Q: The target is the copper chaperone PCu(A)C from Sphingomonadales.

Target sequence: MGLNITPTGAMLLCGLAVVSQIAVGKAPTAVQPGTAWATPAGSGQKVAAAYISLRNLGKTPETLIGASSSVAAEVQIHSTELKDGVARMRRVDRLAVPARGELKLAPRGHHLMLMGLKQPLKAGDKITVRLRFESGAILDVAVPVTAASAKTASKGATHANH

Starting minibinder: MKKKEYRREVETPSGRKVVVTYDDSDNRFVKIDAGNLSEDELATVAMEVMMIVLEKFGTTDIDLHIKEVDGKRFAYVTFDRNR

Predicted complex (target, then binder):
């Protein structure tokens, strides 16, 4: 009765098939990126902003719960409200993309912050931002860096150290 | 204590260039060298100031108070009191 190995092998193959489906990993989503761009960050800058529009072509809502990029230590979702001379920025953990709807990230409202940049971001560069949804879906977005505010940060004219 | 003054030039969507200055002091005060900013221009400049503050403090919950004194604007920072 040396055939016990054969039934064990078949069970292992079934388990490997399940693992292979899990390792493929990304759930499909009907959310598509639209316009996207990120702010430049010169030498010494460790934070940049990214703005992405998302269109949900599907019948079910999606919820954005996180983001990442290889160019930054962390990517956060933020909300900024400008009212009565005060800009209030807060971290947001969840952000809905309505069914058959659109979410536009912008300087006023919701946006992404790239924290702990590992390198400068120059106008004309492209970075990848990975979006994670509560459904388990993953969306990789190509995000160009746009030149508008990539001006040099001036070193102070004085380095007075007393 | 030493004091360094930094400046950053911010280009608004309209192509206007706005200078922002700050220093190594308490880091809660940022000067915005511009008046007559539209809402969209102000939002762009405020975002740049917030990025400067995030770099220095590492905190993400920020109130940026934007004031005008003698035709110049400045910004100062407060944090949520529970932080």
């Amino acid at each position: 009765m040396g055939l016990n190995i054969t039934p064990t092998g078949a069970m292992l193959l079934c388990g490997l098939a399940v693992v292979s489906q899990i390792a493929v990993g990304k759930a499909p989503t009907a959310v598509q990126p639209g316009t996207a761009w990120a702010t430049p960050a010169g030498s010494g800058q460790k934070v940049a902003a990214a703005y992405i529009s998302l269109r949900n072509l599907g019948k079910t809502p999606e919820t954005l719960i996180g983001a990442s990029s290889s160019v930054a230590a962390e990517v956060q979702i933020h909300s900024t409200e400008l009212k009565d001379g005060v800009a209030r920025m807060r971290r947001v953990d969840r952000l809905a993309v309505p069914a058959r709807g659109e979410l536009k990230l912008a300087p006023r409202g919701h946006h992404l912050m790239l924290m702990g940049l590992k390198q400068p971001l120059k106008a004309g560069d492209k970075i990848t931002v990975r979006l994670r949804f509560e459904s388990g879906a993953i969306l990789d977005v190509a995000v160009p860096v746009t030149a508008a505010s990539a001006k040099t940060a001036s070193k102070g004219a004085t380095h007075a150290n007393h | 204590m030493k004091k360094k003054e930094y400046r950053r030039e911010v280009e608004t969507p309209s192509g206007r260039k706005v200078v922002v200055t700050y220093d190594d002091s308490d880091n809660r005060f940022v000067k915005i060298d511009a008046g007559n900013l539209s809402e969209d221009e102000l939002a762009t400049v405020a975002m740049e100031v917030m990025m400067i503050v995030l770099e220095k403090f590492g905190t993400t919950d920020i109130d940026l108070h934007i004031k005008e004194v003698d035709g110049k604007r400045f910004a100062y920072v407060t944090f949520d009191r529970n932080r």

A: All structures and outcomes here are computed predictions, and real binding may differ.

Q: What does E55D do in the binder's first helix?

A: It scores far below the starting design, which remains the baseline. Glu55 lies against the target's Gln45, Lys46 and Val47 and hydrogen-bonds to the Lys46 backbone. Aspartate is one carbon shorter and may not reach as well, but the variant has no reliably predicted placement to check this against.

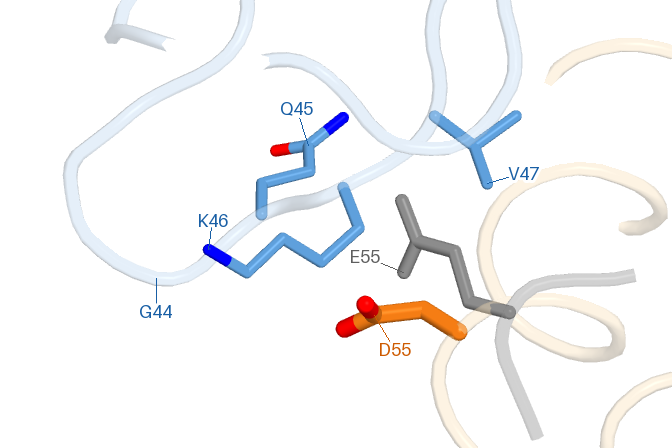
The E55D swap near target Gln45, Lys46 and Val47, with the old side chain gray, the new one orange and target residues blue. In every panel, a dashed line is a polar contact in that particular model; the text follows the consensus of the predictions, so the two can differ.

Q: What about M47Q, in the same helix?

A: This variant scores level with the baseline and is not kept. Met47 touches the target's Pro107, His111 and Met113, while the more polar glutamine retains only Pro107. Binder Leu54 picks up target His78, which may offset the loss.

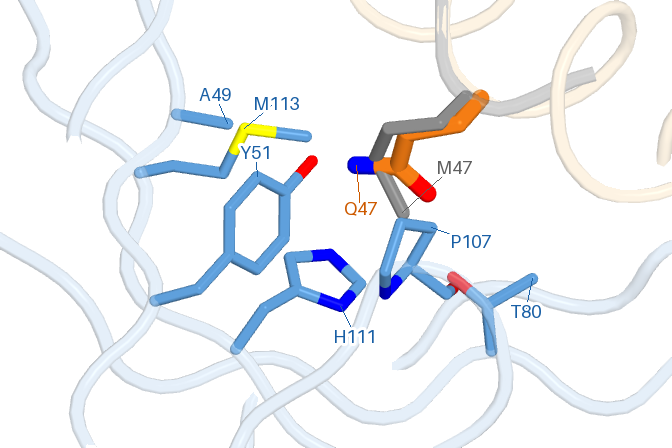
The M47Q swap near target Pro107, His111 and Met113.

Q: And D61E, in the loop before the binder's fourth strand?

A: The result is a tie, so Asp61 stays. The longer glutamate still meets target Arg90 but gives up the hydrogen bond to the Arg91 backbone. Binder Ile62 also loses its backbone hydrogen bond to Arg90, and binder Met50 gains target Arg88. Those hydrogen bonds appear dispensable.

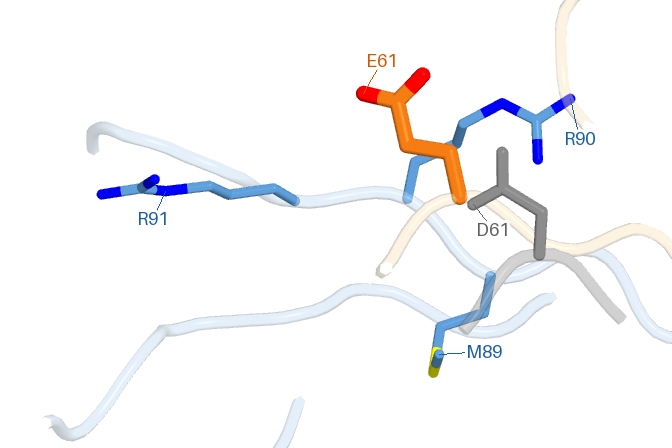
The D61E swap beside target Met89, Arg90 and Arg91.

Q: How does M50F fare, back in the first helix?

A: It scores above the baseline and takes its place. Phenylalanine keeps methionine's contacts with target Ala87 and Met89 and adds Thr80, so a broad, rigid ring probably fills this largely nonpolar patch better. Binder Glu39 also settles against target Leu82 and Arg108, and binder Ala43 against Pro107, though Ile62 loses its hydrogen bond to target Arg90.

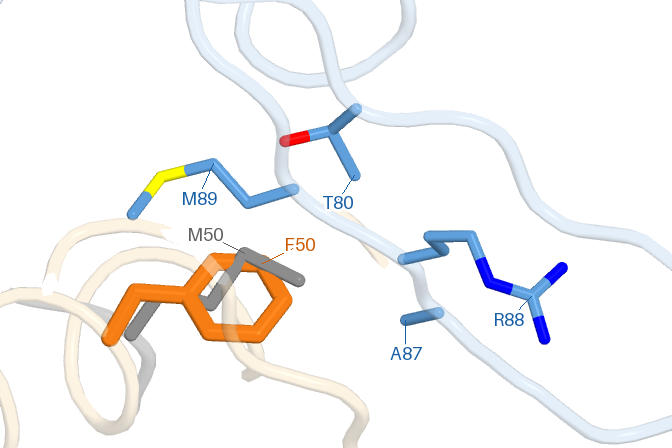
The M50F swap among target Thr80, Ala87 and Met89.

Q: What happens with L64R, in the fourth strand?

A: The variant falls far below the baseline and is dropped. Leu64 forms a backbone hydrogen bond with target Ala87, part of a pairing between binder and target strands. With arginine, the complex is not predicted with any certainty. A long, charged side chain may disturb the pairing or the binder's own fold.

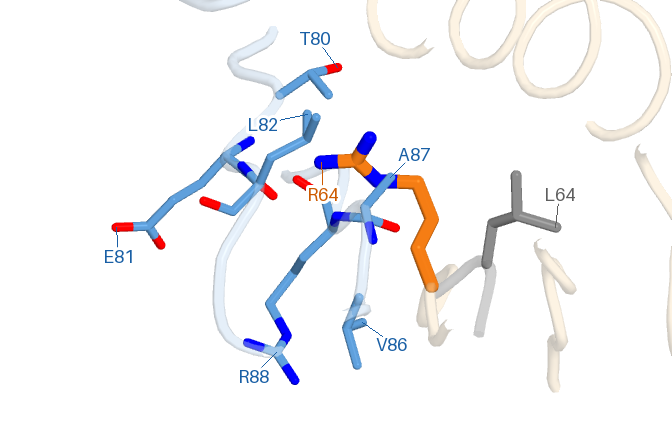
The L64R variant laid onto the earlier design's pose, near target Leu82, Val86 and Ala87.

Q: What comes of E39Y, in the first helix?

A: It scores far below the baseline, so Glu39 stays. Glutamate rests against target Leu82 and Arg108 and forms a salt bridge with that arginine. Uncharged tyrosine keeps only Leu82, and binder Ala43 loses target Pro107. The charge pair likely helps anchor this part of the helix.

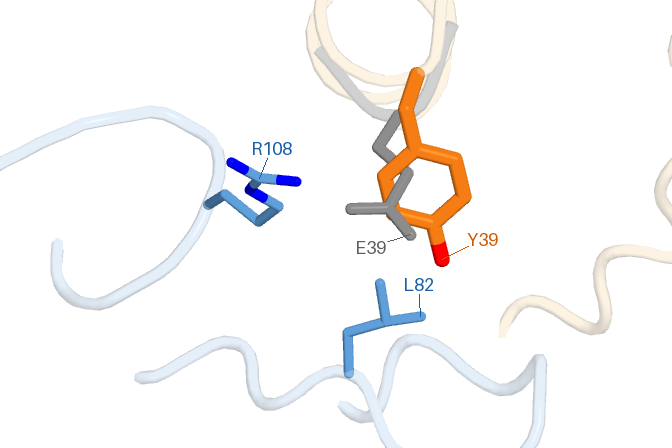
The E39Y swap beside target Leu82 and Arg108.

Q: How about Y6I, in the binder's first strand?

A: This one scores above the baseline and is carried forward with M50F. Neither tyrosine nor isoleucine touches the target consistently. Binder Met47 gains target Ala49 while binder Glu39 loses Leu82, which hardly explains the improvement. Isoleucine's branched side chain suits strands, so the benefit may lie within the binder.

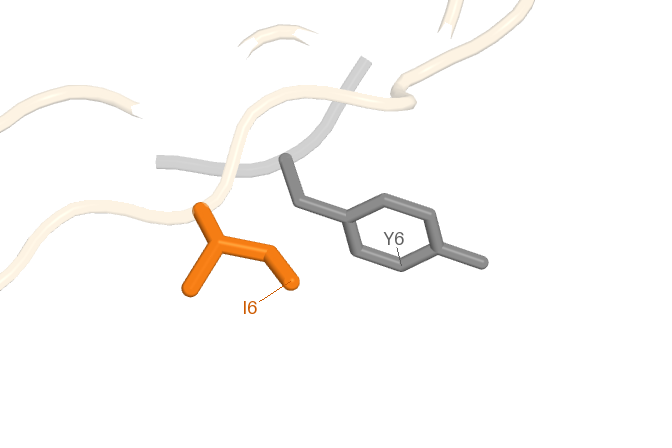
The Y6I swap, with no target residue close enough to be drawn.

Q: What does E9D do, further along that strand?

A: It scores about the same as the baseline and is not adopted. Neither acid has a lasting contact with the target. Binder Thr44 comes to touch target Pro107, to no evident benefit.

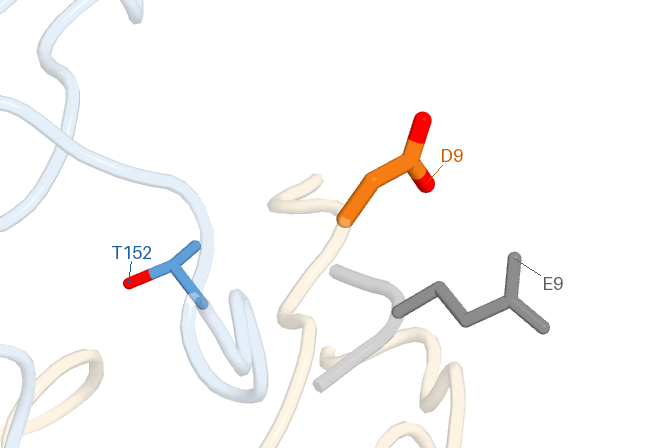
The E9D swap with target Thr152.

Q: And E9V at the same position?

A: The variant is level with the baseline, and Glu9 remains. Valine makes no regular target contact either. Since both shortening the side chain and removing its charge are tolerated, this position seems to matter little to the interface.

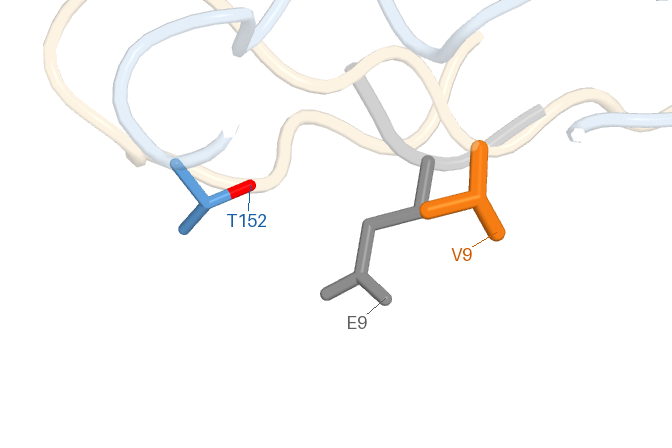
The E9V swap with target Thr152.

Q: What about its neighbor, with R8K?

A: It ties with the baseline, which keeps Arg8. Arginine only grazes target Gln45 in this design, and lysine does likewise. The positive charge is preserved and little contact is at stake.

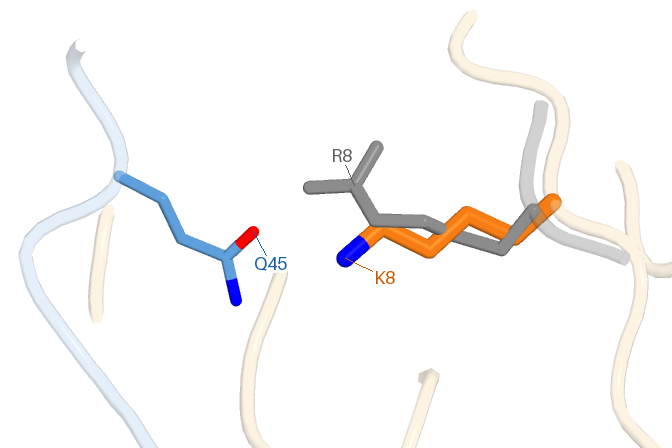
The R8K swap near target Gln45.

Q: What does E55D do now that the binder carries M50F and Y6I?

A: Here it scores level with the baseline and is not kept. Aspartate stays against target Lys46 and Val47 but loses Gln45 and the hydrogen bond to the Lys46 backbone, while binder Met51 loses target Met113. The swap that was so costly in the starting design is now tolerated, perhaps because the two retained swaps steady the complex. Their separate roles in this are unknown.

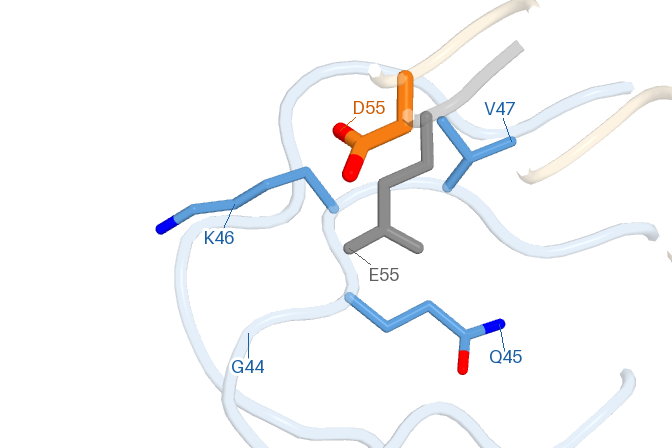
The E55D swap near target Gln45, Lys46 and Val47.

Q: How does F50Y turn out?

A: It lands far below the baseline and is discarded. Phe50 sits against target Thr80, Ala87 and Met89, whereas the tyrosine variant yields no dependable binding arrangement. The only addition is a hydroxyl, which may crowd the site or be buried without a hydrogen-bond partner.

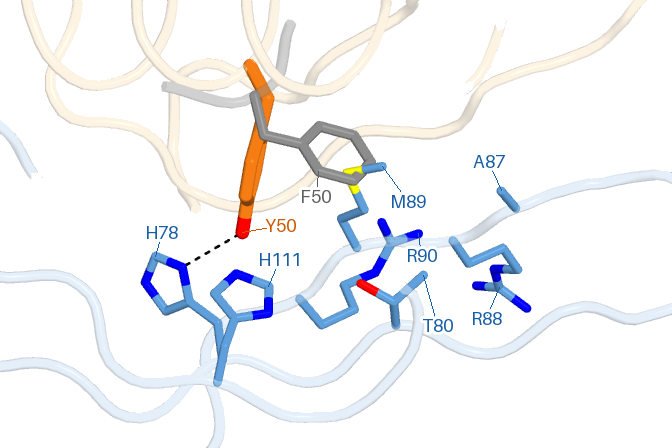
The F50Y swap among target Thr80, Ala87 and Met89.

Q: What is the effect of E55M?

A: The variant scores on a par with the baseline, so Glu55 stays. Methionine touches target Gln45 and Val47 but loses Lys46 and the hydrogen bond to its backbone. Together with the aspartate result, this suggests that the current design needs neither that bond nor a negative charge here. Contact with Val47 is common to all three side chains.

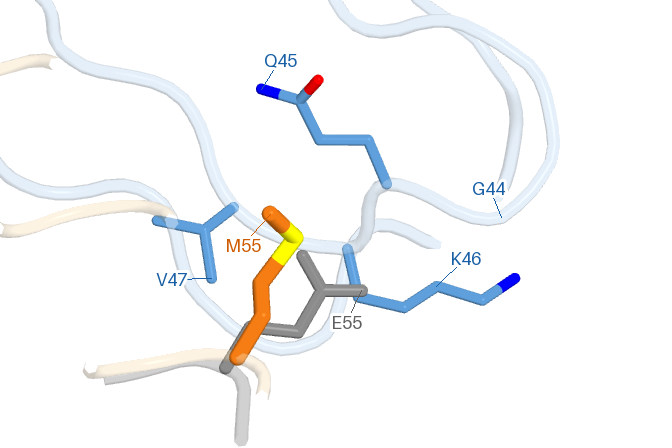
The E55M swap near target Gln45, Lys46 and Val47.

Q: And E48K, also in the first helix?

A: It scores below the baseline and is set aside. Glu48 has no persistent target contact, lysine just brushes target Gln45, and neighboring binder Met47 loses target Pro107. The reversed charge may be unwelcome facing a surface rich in lysine and arginine, though the contacts do not establish that.

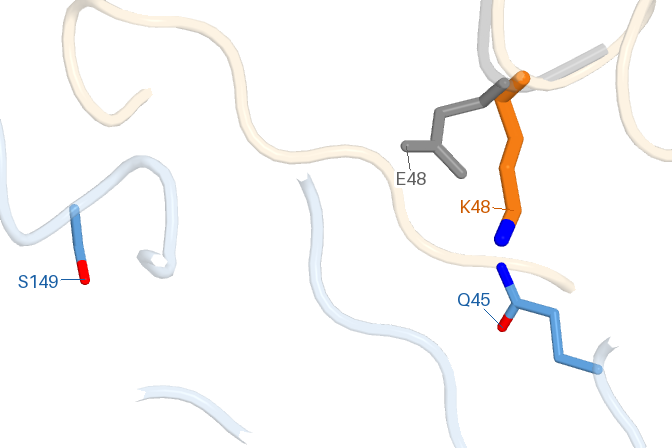
The E48K swap with target Gln45 and Ser149.

Q: What does M47W do?

A: This variant comes in far below the baseline, and Met47 is retained. Methionine fits against target Ala49, Pro107 and His111, while tryptophan only skims Thr80, Pro107 and His111. Binder Glu39 loses its contact and salt bridge with target Arg108, and binder Leu42 loses Leu82, although Leu64 gains side-chain contact with target Ala87. Since glutamine was tolerated earlier, the likely problem is bulk pushing the helix out of position.

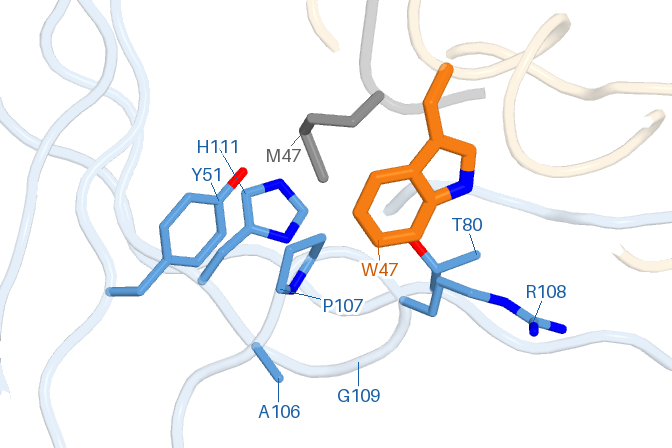
The M47W swap near target Thr80, Pro107 and His111.

Q: What happens with F50M, which restores the starting residue?

A: It scores far below the baseline, so Phe50 stays. Methionine touches target Met89 and Met113 but loses the ring's contacts with Thr80 and Ala87. Binder Glu39 no longer lies snugly against target Arg108, and binder Glu55 loses Gln45, though Ile62 regains its hydrogen bond to target Arg90. This supports the idea that the ring helps seat the whole helix, with Ile6 present as well.

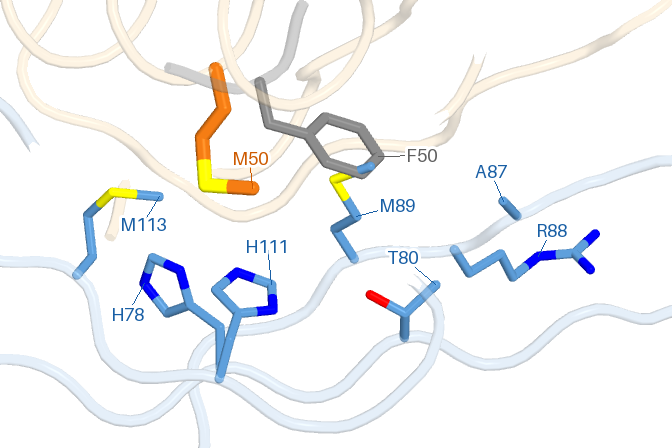
The F50M swap among target Thr80, Ala87, Met89 and Met113.

Q: Which design is best overall?

A: The one carrying Y6I and M50F. It scores far above the starting design, and its interface is predicted with confidence.

Final sequence: MKKKEIRREVETPSGRKVVVTYDDSDNRFVKIDAGNLSEDELATVAMEVFMIVLEKFGTTDIDLHIKEVDGKRFAYVTFDRNR

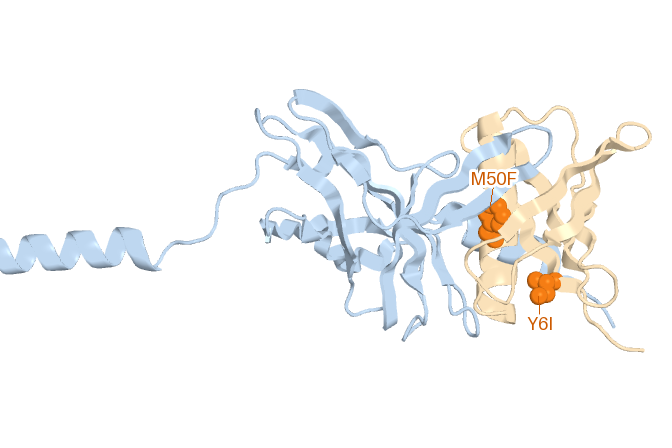
The final complex, with the target pale blue, the binder pale orange and the side chains that differ from the start as orange spheres.

Q: What does this target want from a binder?

A: The predictions favor a helix with a nonpolar face, alongside a strand that pairs with the target. On the binder's helix, position 50 does best with phenylalanine against target Thr80, Ala87 and Met89. Position 47 suits a slim, flexible side chain, methionine or glutamine, near target Pro107. Binder Met51 and Leu54 cover target Val47 and Met113, and Leu42 meets Leu82, though these positions were not varied.

Binder Glu39 and Asp40 form salt bridges with target Arg108, and the predictions favor keeping the acid at 39. On the strand, binder Ile62, Leu64 and Ile66 make backbone hydrogen bonds with target Met89, Ala87 and Gly85, while binder Asp63 pairs with target Arg88 and Arg90. Away from the interface, isoleucine is favored over tyrosine at binder position 6.

Binder positions 8, 9 and 61 accept the swaps tried, as does 55 once Phe50 and Ile6 are in place. The predictions argue against tyrosine at 39 or 50, a return to methionine at 50, tryptophan at 47, lysine at 48 and arginine at 64.